# Mutating a minibinder against a gp53-like domain-containing protein

The target, a gp53-like domain-containing protein from Enterobacteriaceae: LAAASGVLSNSGWAKFPLIGGITLIAQWGRWEGGVTSTTYKCDITFPVVFPAACFGVYSSAGVRASDYDYVPVYRTLRQAVSIGYPTKTGVNAQFFLDDTLPGNSRMFTWFAIGY

The starting binder: LLDFDIEFPDRSSDPNPGGVANERFIEENPASFKELMEAFAEFLEGGDPESQRRFVRALVKFMRDFAEFYRRQ

This is the structural model for those sequences.
Amino acid sequence: LAAASGVLSNSGWAKFPLIGGITLIAQWGRWEGGVTSTTYKCDITFPVVFPAACFGVYSSAGVRASDYDYVPVYRTLRQAVSIGYPTKTGVNAQFFLDDTLPGNSRMFTWFAIGY
Amino acid sequence: LLDFDIEFPDRSSDPNPGGVANERFIEENPASFKELMEAFAEFLEGGDPESQRRFVRALVKFMRDFAEFYRRQ
């Protein structure tokens, strides 16, 4: 049987060949950027293309490490990320914030599976 | 990576069968998903060899369990 392979980096992927010629694929990454409104669209492009389909994308939200000097603001920050319907190459995401805090720097991590 | 010897049935005639199975798998196995996401967060935060190994272990387990769940559907 073919061995699993992948790239284990901050934006990476892993392929799991199964019996019958199907390969399950996991992908992950981190979106970082400036968010200038309380509702802000952001796009995710997967490191590799799912040949057949993406089953789903999951996320969690945070702040960039470079913003840690604003620790009190970080502790009171409220934010959410919604994930749209994924394609083989990516998915649209959207931030929702209580406000646009100083620095306007945001990040979220995402995880996708498919084949 | 570990031996990943599981047949994954081709049900491509069903509309998005992998997506429905994935949602159901997570709903029925919240602890398995939680373990993966915790290991993922540690991996991204630290990036050290031990956190990398824990993430890979959790990932392999999650993907194997999902494939087996899908096979039983």

Every structure and outcome here reflects a computer prediction of the interface, and none was measured in a laboratory.

## Leucine 44 to glutamine, phenylalanine 55 to aspartate, leucine 59 to glutamate

This mutant was predicted to destabilize the complex, and the starting binder remained the incumbent. Binder Leu44 had touched target Asn10 and Thr109, binder Phe55 target Trp28, and binder Leu59 target Phe16, Trp28 and Phe111. No reliable pose emerged, perhaps because two carboxylates were poor partners for that aromatic surface.

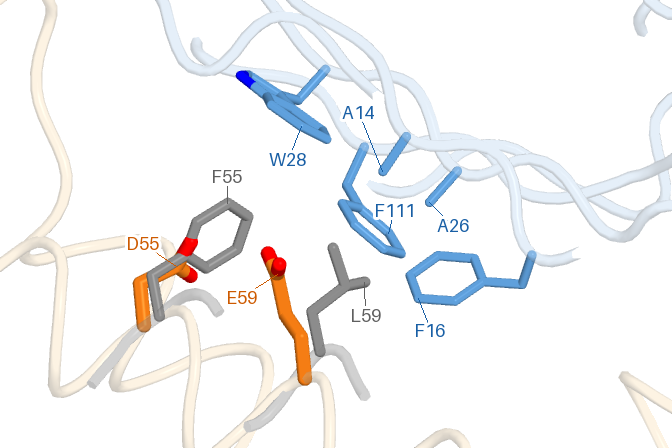
Leucine 59 to glutamate and phenylalanine 55 to aspartate, overlaid on the earlier pose near target Phe16, Trp28 and Phe111, with old side chains gray, new ones orange and target residues blue. Only one of the repeated predictions is pictured each time, with dashes for its possible hydrogen bonds; a bond that most other predictions lack is treated as absent in the text.

## Glutamate 7 to asparagine, phenylalanine 8 to leucine, phenylalanine 55 to leucine

By the score, this mutant was inferior to the incumbent. In the binder's strand, Glu7 had grazed target Ile19, while Phe8 lay against target Leu18, Ile22, Leu24 and Phe55. The mutant could not be placed with confidence; removing two aromatic rings may have thinned the packing.

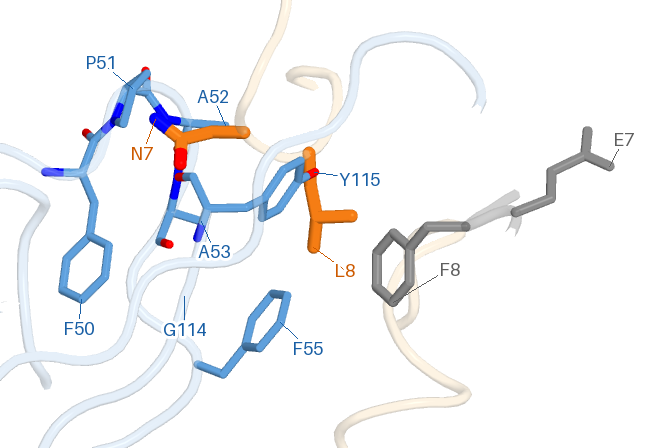
Phenylalanine 8 to leucine and glutamate 7 to asparagine, overlaid on the earlier pose near target Phe55 and Tyr115.

## Glycine 18 to arginine, glycine 19 to isoleucine, phenylalanine 43 to tyrosine

These mutations were predicted to be damaging, and the pose became uncertain. Both glycines, in the binder's first helix, had skimmed target Phe55, and binder Phe43 had met target Leu8. Large side chains may not have fitted where the glycines sat, though no mutation was tested alone.

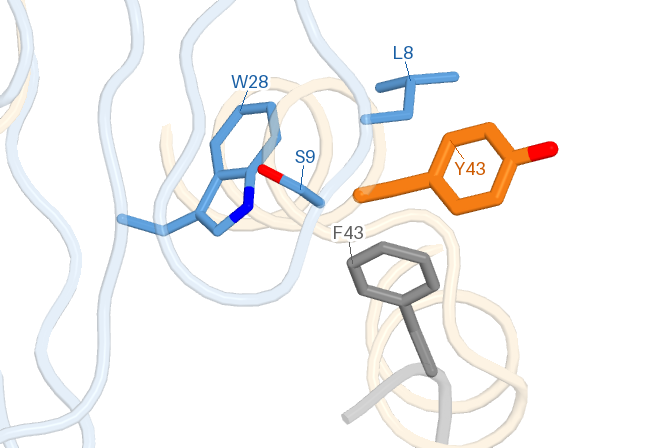
Phenylalanine 43 to tyrosine, overlaid on the earlier pose near target Leu8, Ser9 and Trp28.

## Phenylalanine 40 to leucine

This mutation was predicted to stabilize the complex greatly, and the mutant became the incumbent. In the binder's second helix, Phe40 had contacted target Trp28 and Thr109, whereas Leu40 contacted Trp28 and Phe111. Binder Met37 also reached target Ser59, and binder Leu44 reached target Gly29 and Arg30. The smaller side chain probably let the helix settle closer to the target's strands.

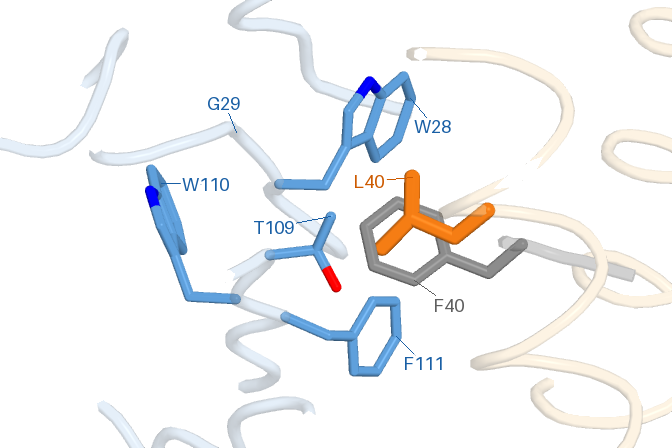
Phenylalanine 40 to leucine, beside target Trp28, Thr109 and Phe111.

## Alanine 67 to isoleucine

The mutant was far inferior by the score. Ile67, in the binder's third helix, kept alanine's contact with target Leu18 and added Leu24, but binder Met63 lost target Ala26. The branched side chain may have propped the helix away from the surface.

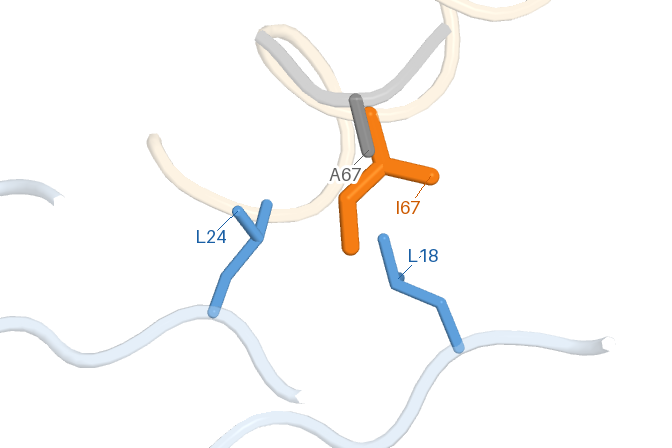
Alanine 67 to isoleucine, beside target Leu18 and Leu24.

## Phenylalanine 4 to isoleucine

A severe destabilization of the complex was predicted. Phe4, in the binder's N-terminal loop, had rested on target Phe16 and Leu18, and with isoleucine no dependable pose was found. Hydrophobicity alone apparently could not replace the broad, flat ring.

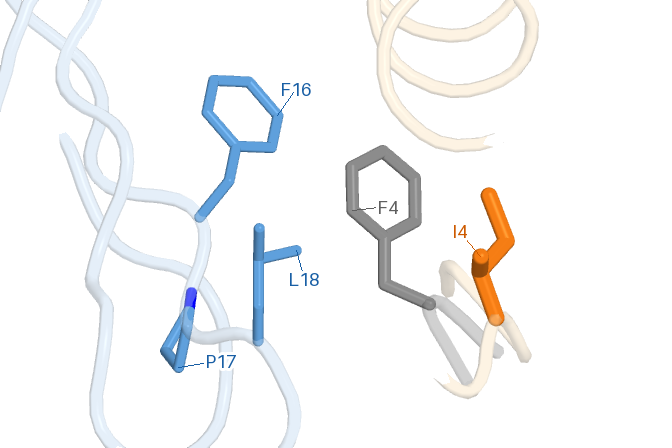
Phenylalanine 4 to isoleucine, overlaid on the earlier pose near target Phe16 and Leu18.

## Glutamate 45 to leucine

This mutation was predicted to be highly damaging. Glu45, in the binder's second helix, had formed a salt bridge with target Arg30. Leucine touched target Met107 instead, the binder shifted, and its Phe4 left target Phe16. The nonpolar contact seemed a poor substitute for the charge pair.

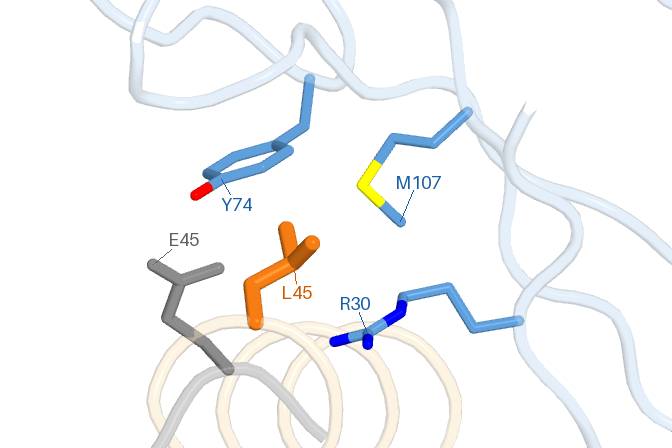
Glutamate 45 to leucine, beside target Arg30 and Met107.

## Leucine 1 to serine, leucine 36 to isoleucine, phenylalanine 55 to methionine

The score placed this mutant far below the incumbent, and its pose was unresolved. Binder Leu1 had lacked a stable contact, but binder Leu36 had covered target Phe111, and binder Phe55 target Leu8 and Trp28. Reshaping those two helical side chains was the likelier cause.

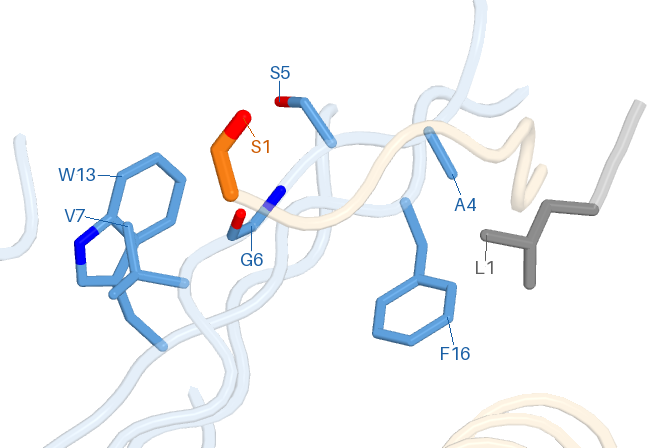
Leucine 1 to serine, overlaid on the earlier pose near target Ala4, Trp13 and Phe16.

## Leucine 2 to tyrosine, asparagine 16 to leucine, valine 56 to arginine

Together these were predicted to destabilize the complex markedly. In the binder's loops, Tyr2 turned a glancing contact into packing on target Ala4 and Phe16, and Leu16 brushed target Phe55. However, binder Arg56 scarcely reached target Leu8, which valine had covered, and binder Phe8 lost target Leu24. Those hydrophobic losses may have outweighed the gains.

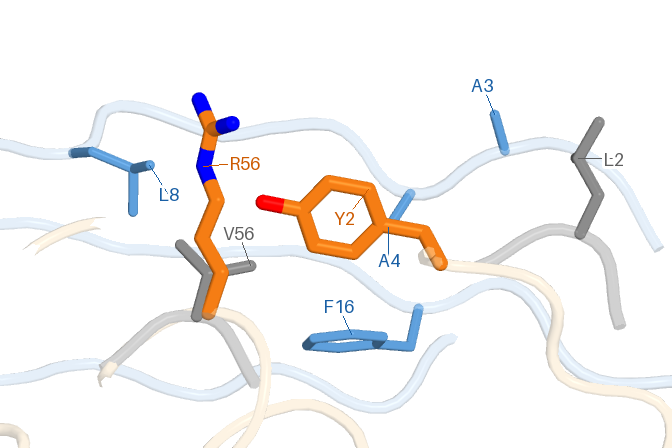
Leucine 2 to tyrosine and valine 56 to arginine near target Ala4, Leu8 and Phe16, with the old binder overlaid on the new pose.

## Phenylalanine 8 to isoleucine

This mutant was inferior by the score. Binder Phe8 had spanned target Leu18, Ile22 and Leu24, whereas isoleucine only grazed Ile22. The shorter side chain seemed unable to reach across the hydrophobic patch.

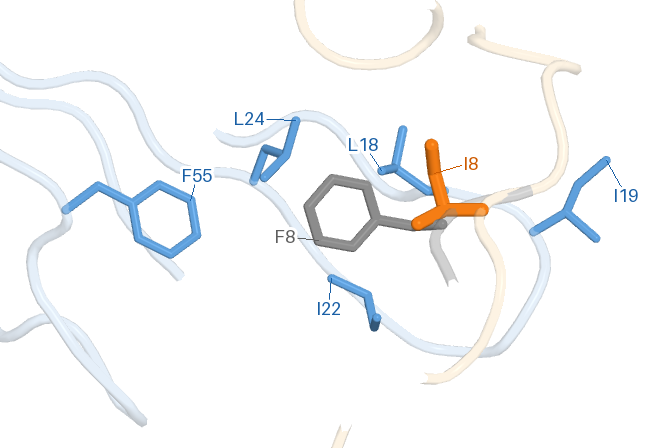
Phenylalanine 8 to isoleucine, beside target Leu18, Ile22 and Leu24.

## Leucine 2 to phenylalanine, glutamate 45 to valine, leucine 59 to lysine

The combination was predicted to be very damaging and gave no trustworthy pose. Binder Leu2 had been marginal, but Val45 could not pair with target Arg30, and Lys59 brought a charge to a position facing target Phe16, Trp28 and Phe111. Either could have been responsible.

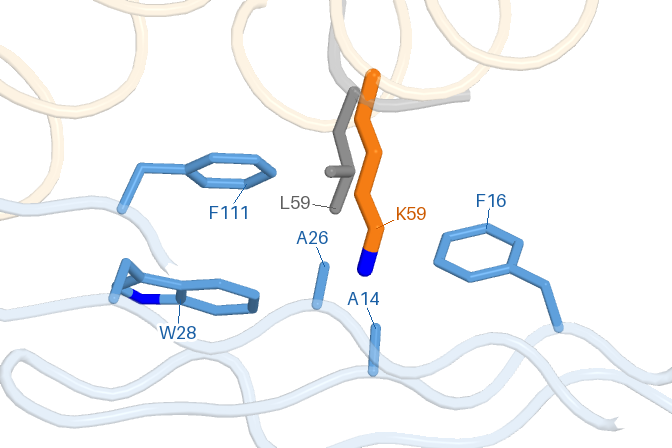
Leucine 59 to lysine, overlaid on the earlier pose near target Phe16, Trp28 and Phe111.

## Leucine 1 to glutamate, isoleucine 26 to valine, phenylalanine 66 to histidine

Strong destabilization was predicted for this complex, whose arrangement was left in doubt. Binder Leu1 had no regular partner, but binder Ile26 had leaned on target Tyr58, and binder Phe66 on target Leu24, Phe55 and Ile113. Shorter valine and more polar histidine plausibly loosened both contacts.

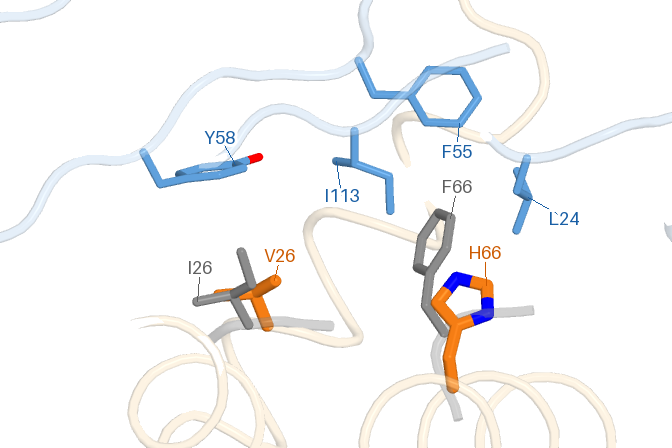
Phenylalanine 66 to histidine and isoleucine 26 to valine, overlaid on the earlier pose near target Leu24, Phe55, Tyr58 and Ile113.

## Phenylalanine 8 to methionine, asparagine 16 to methionine, asparagine 22 to lysine

By the score, the mutant was greatly inferior. Binder Met8 kept target Leu18 and Ile22 but missed Leu24, and position 16 still had no consistent partner. Binder Lys22 lay along target Phe55, Tyr58 and Ile113 without asparagine's hydrogen bond to Tyr58. The salt bridge from binder Glu45 to target Arg30 also disappeared, so the harm may have been spread across the interface.

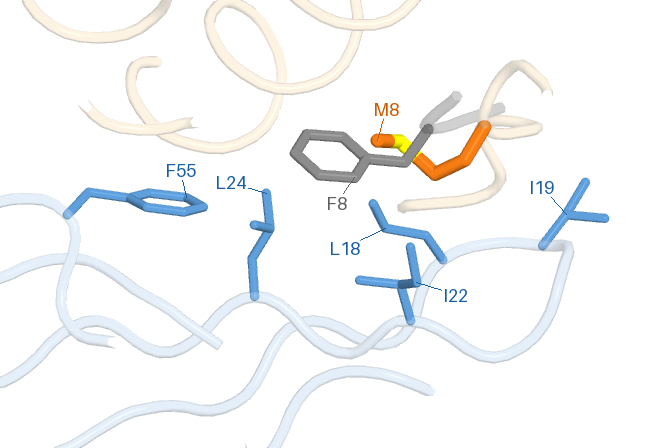
Phenylalanine 8 to methionine, beside target Leu18, Ile22 and Leu24.

## Leucine 59 to phenylalanine

This mutation was predicted to be severely damaging. Leu59, in the binder's third helix, had nestled among target Phe16, Trp28 and Phe111, and the mutant had no convincing pose. Since glutamate and lysine had also appeared here in inferior mutants, the site probably required leucine's size as well as its hydrophobicity.

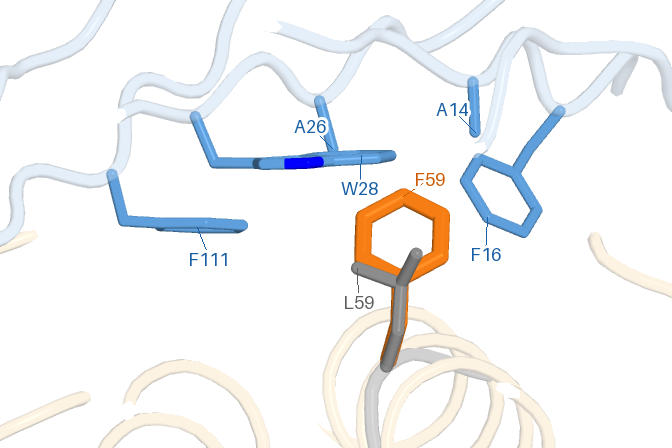
Leucine 59 to phenylalanine, overlaid on the earlier pose near target Phe16, Trp28 and Phe111.

## Glutamate 7 to aspartate, leucine 36 to methionine, phenylalanine 62 to methionine

These mutations were predicted to destabilize the complex substantially, leaving the binder's position unclear. Binder Glu7 had only skimmed target Ile19, but binder Leu36 and Phe62 had both pressed on target Phe111. Two flexible methionines may have enclosed that ring less well.

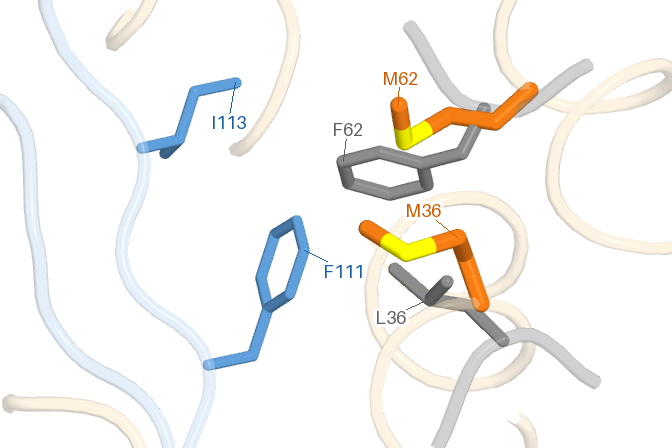
Phenylalanine 62 to methionine and leucine 36 to methionine, overlaid on the earlier pose near target Phe111 and Ile113.

## Proline 9 to alanine, proline 15 to glutamate, asparagine 22 to threonine

This set was predicted to be advantageous, and the mutant became the incumbent. Binder loop positions 9 and 15 made no lasting target contact before or after, and Thr22 kept the packing on target Tyr58 without the hydrogen bond. The pose shifted: binder Asn16 gained a hydrogen bond to the backbone of target Phe55, while binder Phe4 and Phe8 left target Phe16 and Leu18, respectively. Removing two prolines may have freed the loop to rearrange, but no single mutation could be credited.

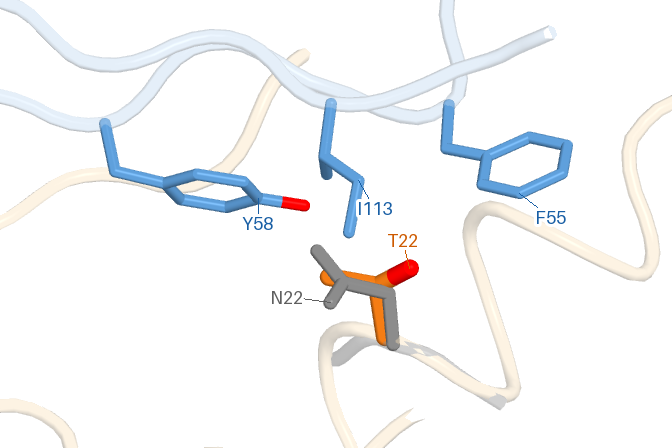
Asparagine 22 to threonine, beside target Phe55, Tyr58 and Ile113.

## Aspartate 5 to asparagine, isoleucine 26 to valine, phenylalanine 43 to glutamate

The score judged this mutant far inferior. Binder Asn5 gained hydrogen bonds to the backbone of target Ser59 and Val81, and binder Val26 still met target Tyr58. Binder Glu43, however, lost the ring's contact with target Leu8. Elsewhere, binder Met37 left target Ser59, Phe62 traded target Phe111 for Ile113, and Phe66 lost Ile113. The disturbed helical packing probably outweighed the additions, which included new contacts from the binder's strand.

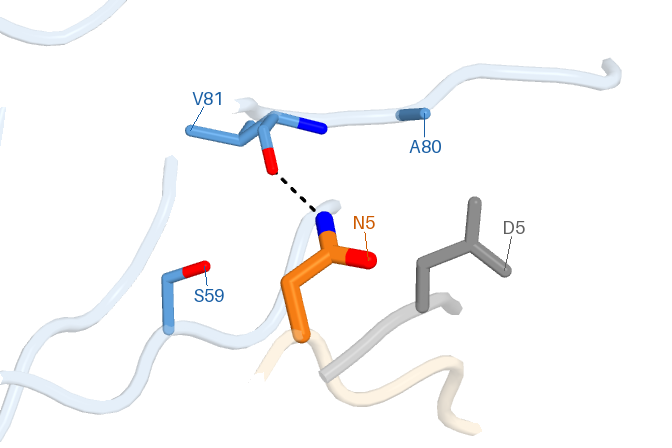
Aspartate 5 to asparagine, beside target Ser59 and Val81.

## Phenylalanine 33 to methionine, leucine 44 to glutamine, glutamate 45 to aspartate

These second-helix mutations were predicted to stabilize the complex and were carried forward. Binder Met33 preserved the contact with target Tyr58. Where leucine had offered a nonpolar side chain, binder Gln44 formed hydrogen bonds with target Asn10, Gly29, Arg30 and Thr109. Binder Asp45 kept the salt bridge to target Arg30 and added a hydrogen bond to Tyr68. Binder Phe62 also gained target Ile113 as Met63 lost it.

The polar network was a plausible source of the gain, although no mutation was isolated. Gln44 had also appeared in the inferior first mutant, suggesting that the accompanying carboxylates had been at fault there.

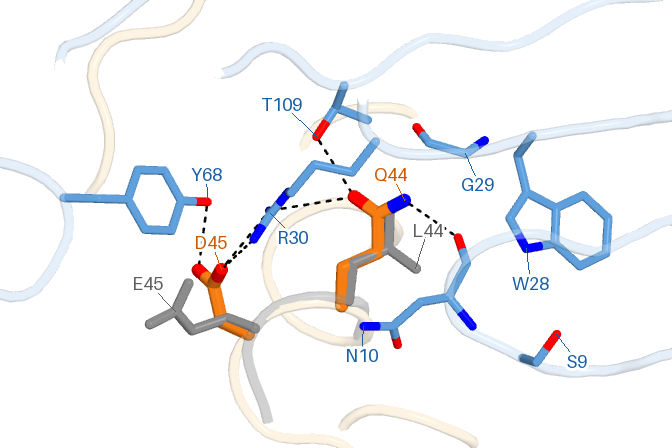
Leucine 44 to glutamine and glutamate 45 to aspartate, beside target Asn10, Gly29, Arg30, Tyr68 and Thr109.

## What the target wanted from a binder

The best design overall was this last mutant: LLDFDIEFADRSSDENPGGVATERFIEENPASMKELMEALAEFQDGGDPESQRRFVRALVKFMRDFAEFYRRQ

It carried Ala9, Glu15, Thr22, Met33, Leu40, Gln44 and Asp45, had a confidently predicted interface, and was far superior to the starting binder by the score.

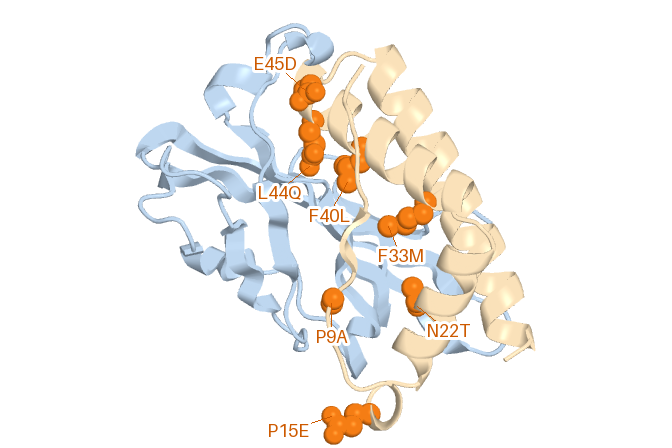
The final complex, with the target pale blue, the binder pale orange and the side chains that differ from the start as orange spheres.

The predictions favored closely fitted hydrophobic side chains over the target's strands. Binder Leu36, Met37, Leu40, Phe55 and Leu59 covered the patch around target Trp28 and Phe111, while binder Met63, Phe66 and Ala67 extended toward target Leu18 and Leu24. Leucine was preferred to phenylalanine at binder positions 40 and 59, and alanine to isoleucine at 67. Binder Phe43 and Val56 covered target Leu8, and binder Thr22, Ile26 and Met33 gathered around target Tyr58.

Around target Asn10 and Arg30, the predictions favored polar partners: an amide at binder position 44 and a carboxylate at 45. Near the binder's N-terminus, phenylalanine outperformed isoleucine at positions 4 and 8, although that was tested in an earlier pose. In the final model these rings lay on target Ser60 and Tyr58, and the backbone of binder Asp5, Glu7 and Asp10 paired with target Ala61, Ser59 and Ile83.

The changes to avoid, by these predictions, were extra bulk at binder positions 59 and 67, loss of the acid at 45 and, on the weaker evidence of combined mutations, charges facing the hydrophobic surface.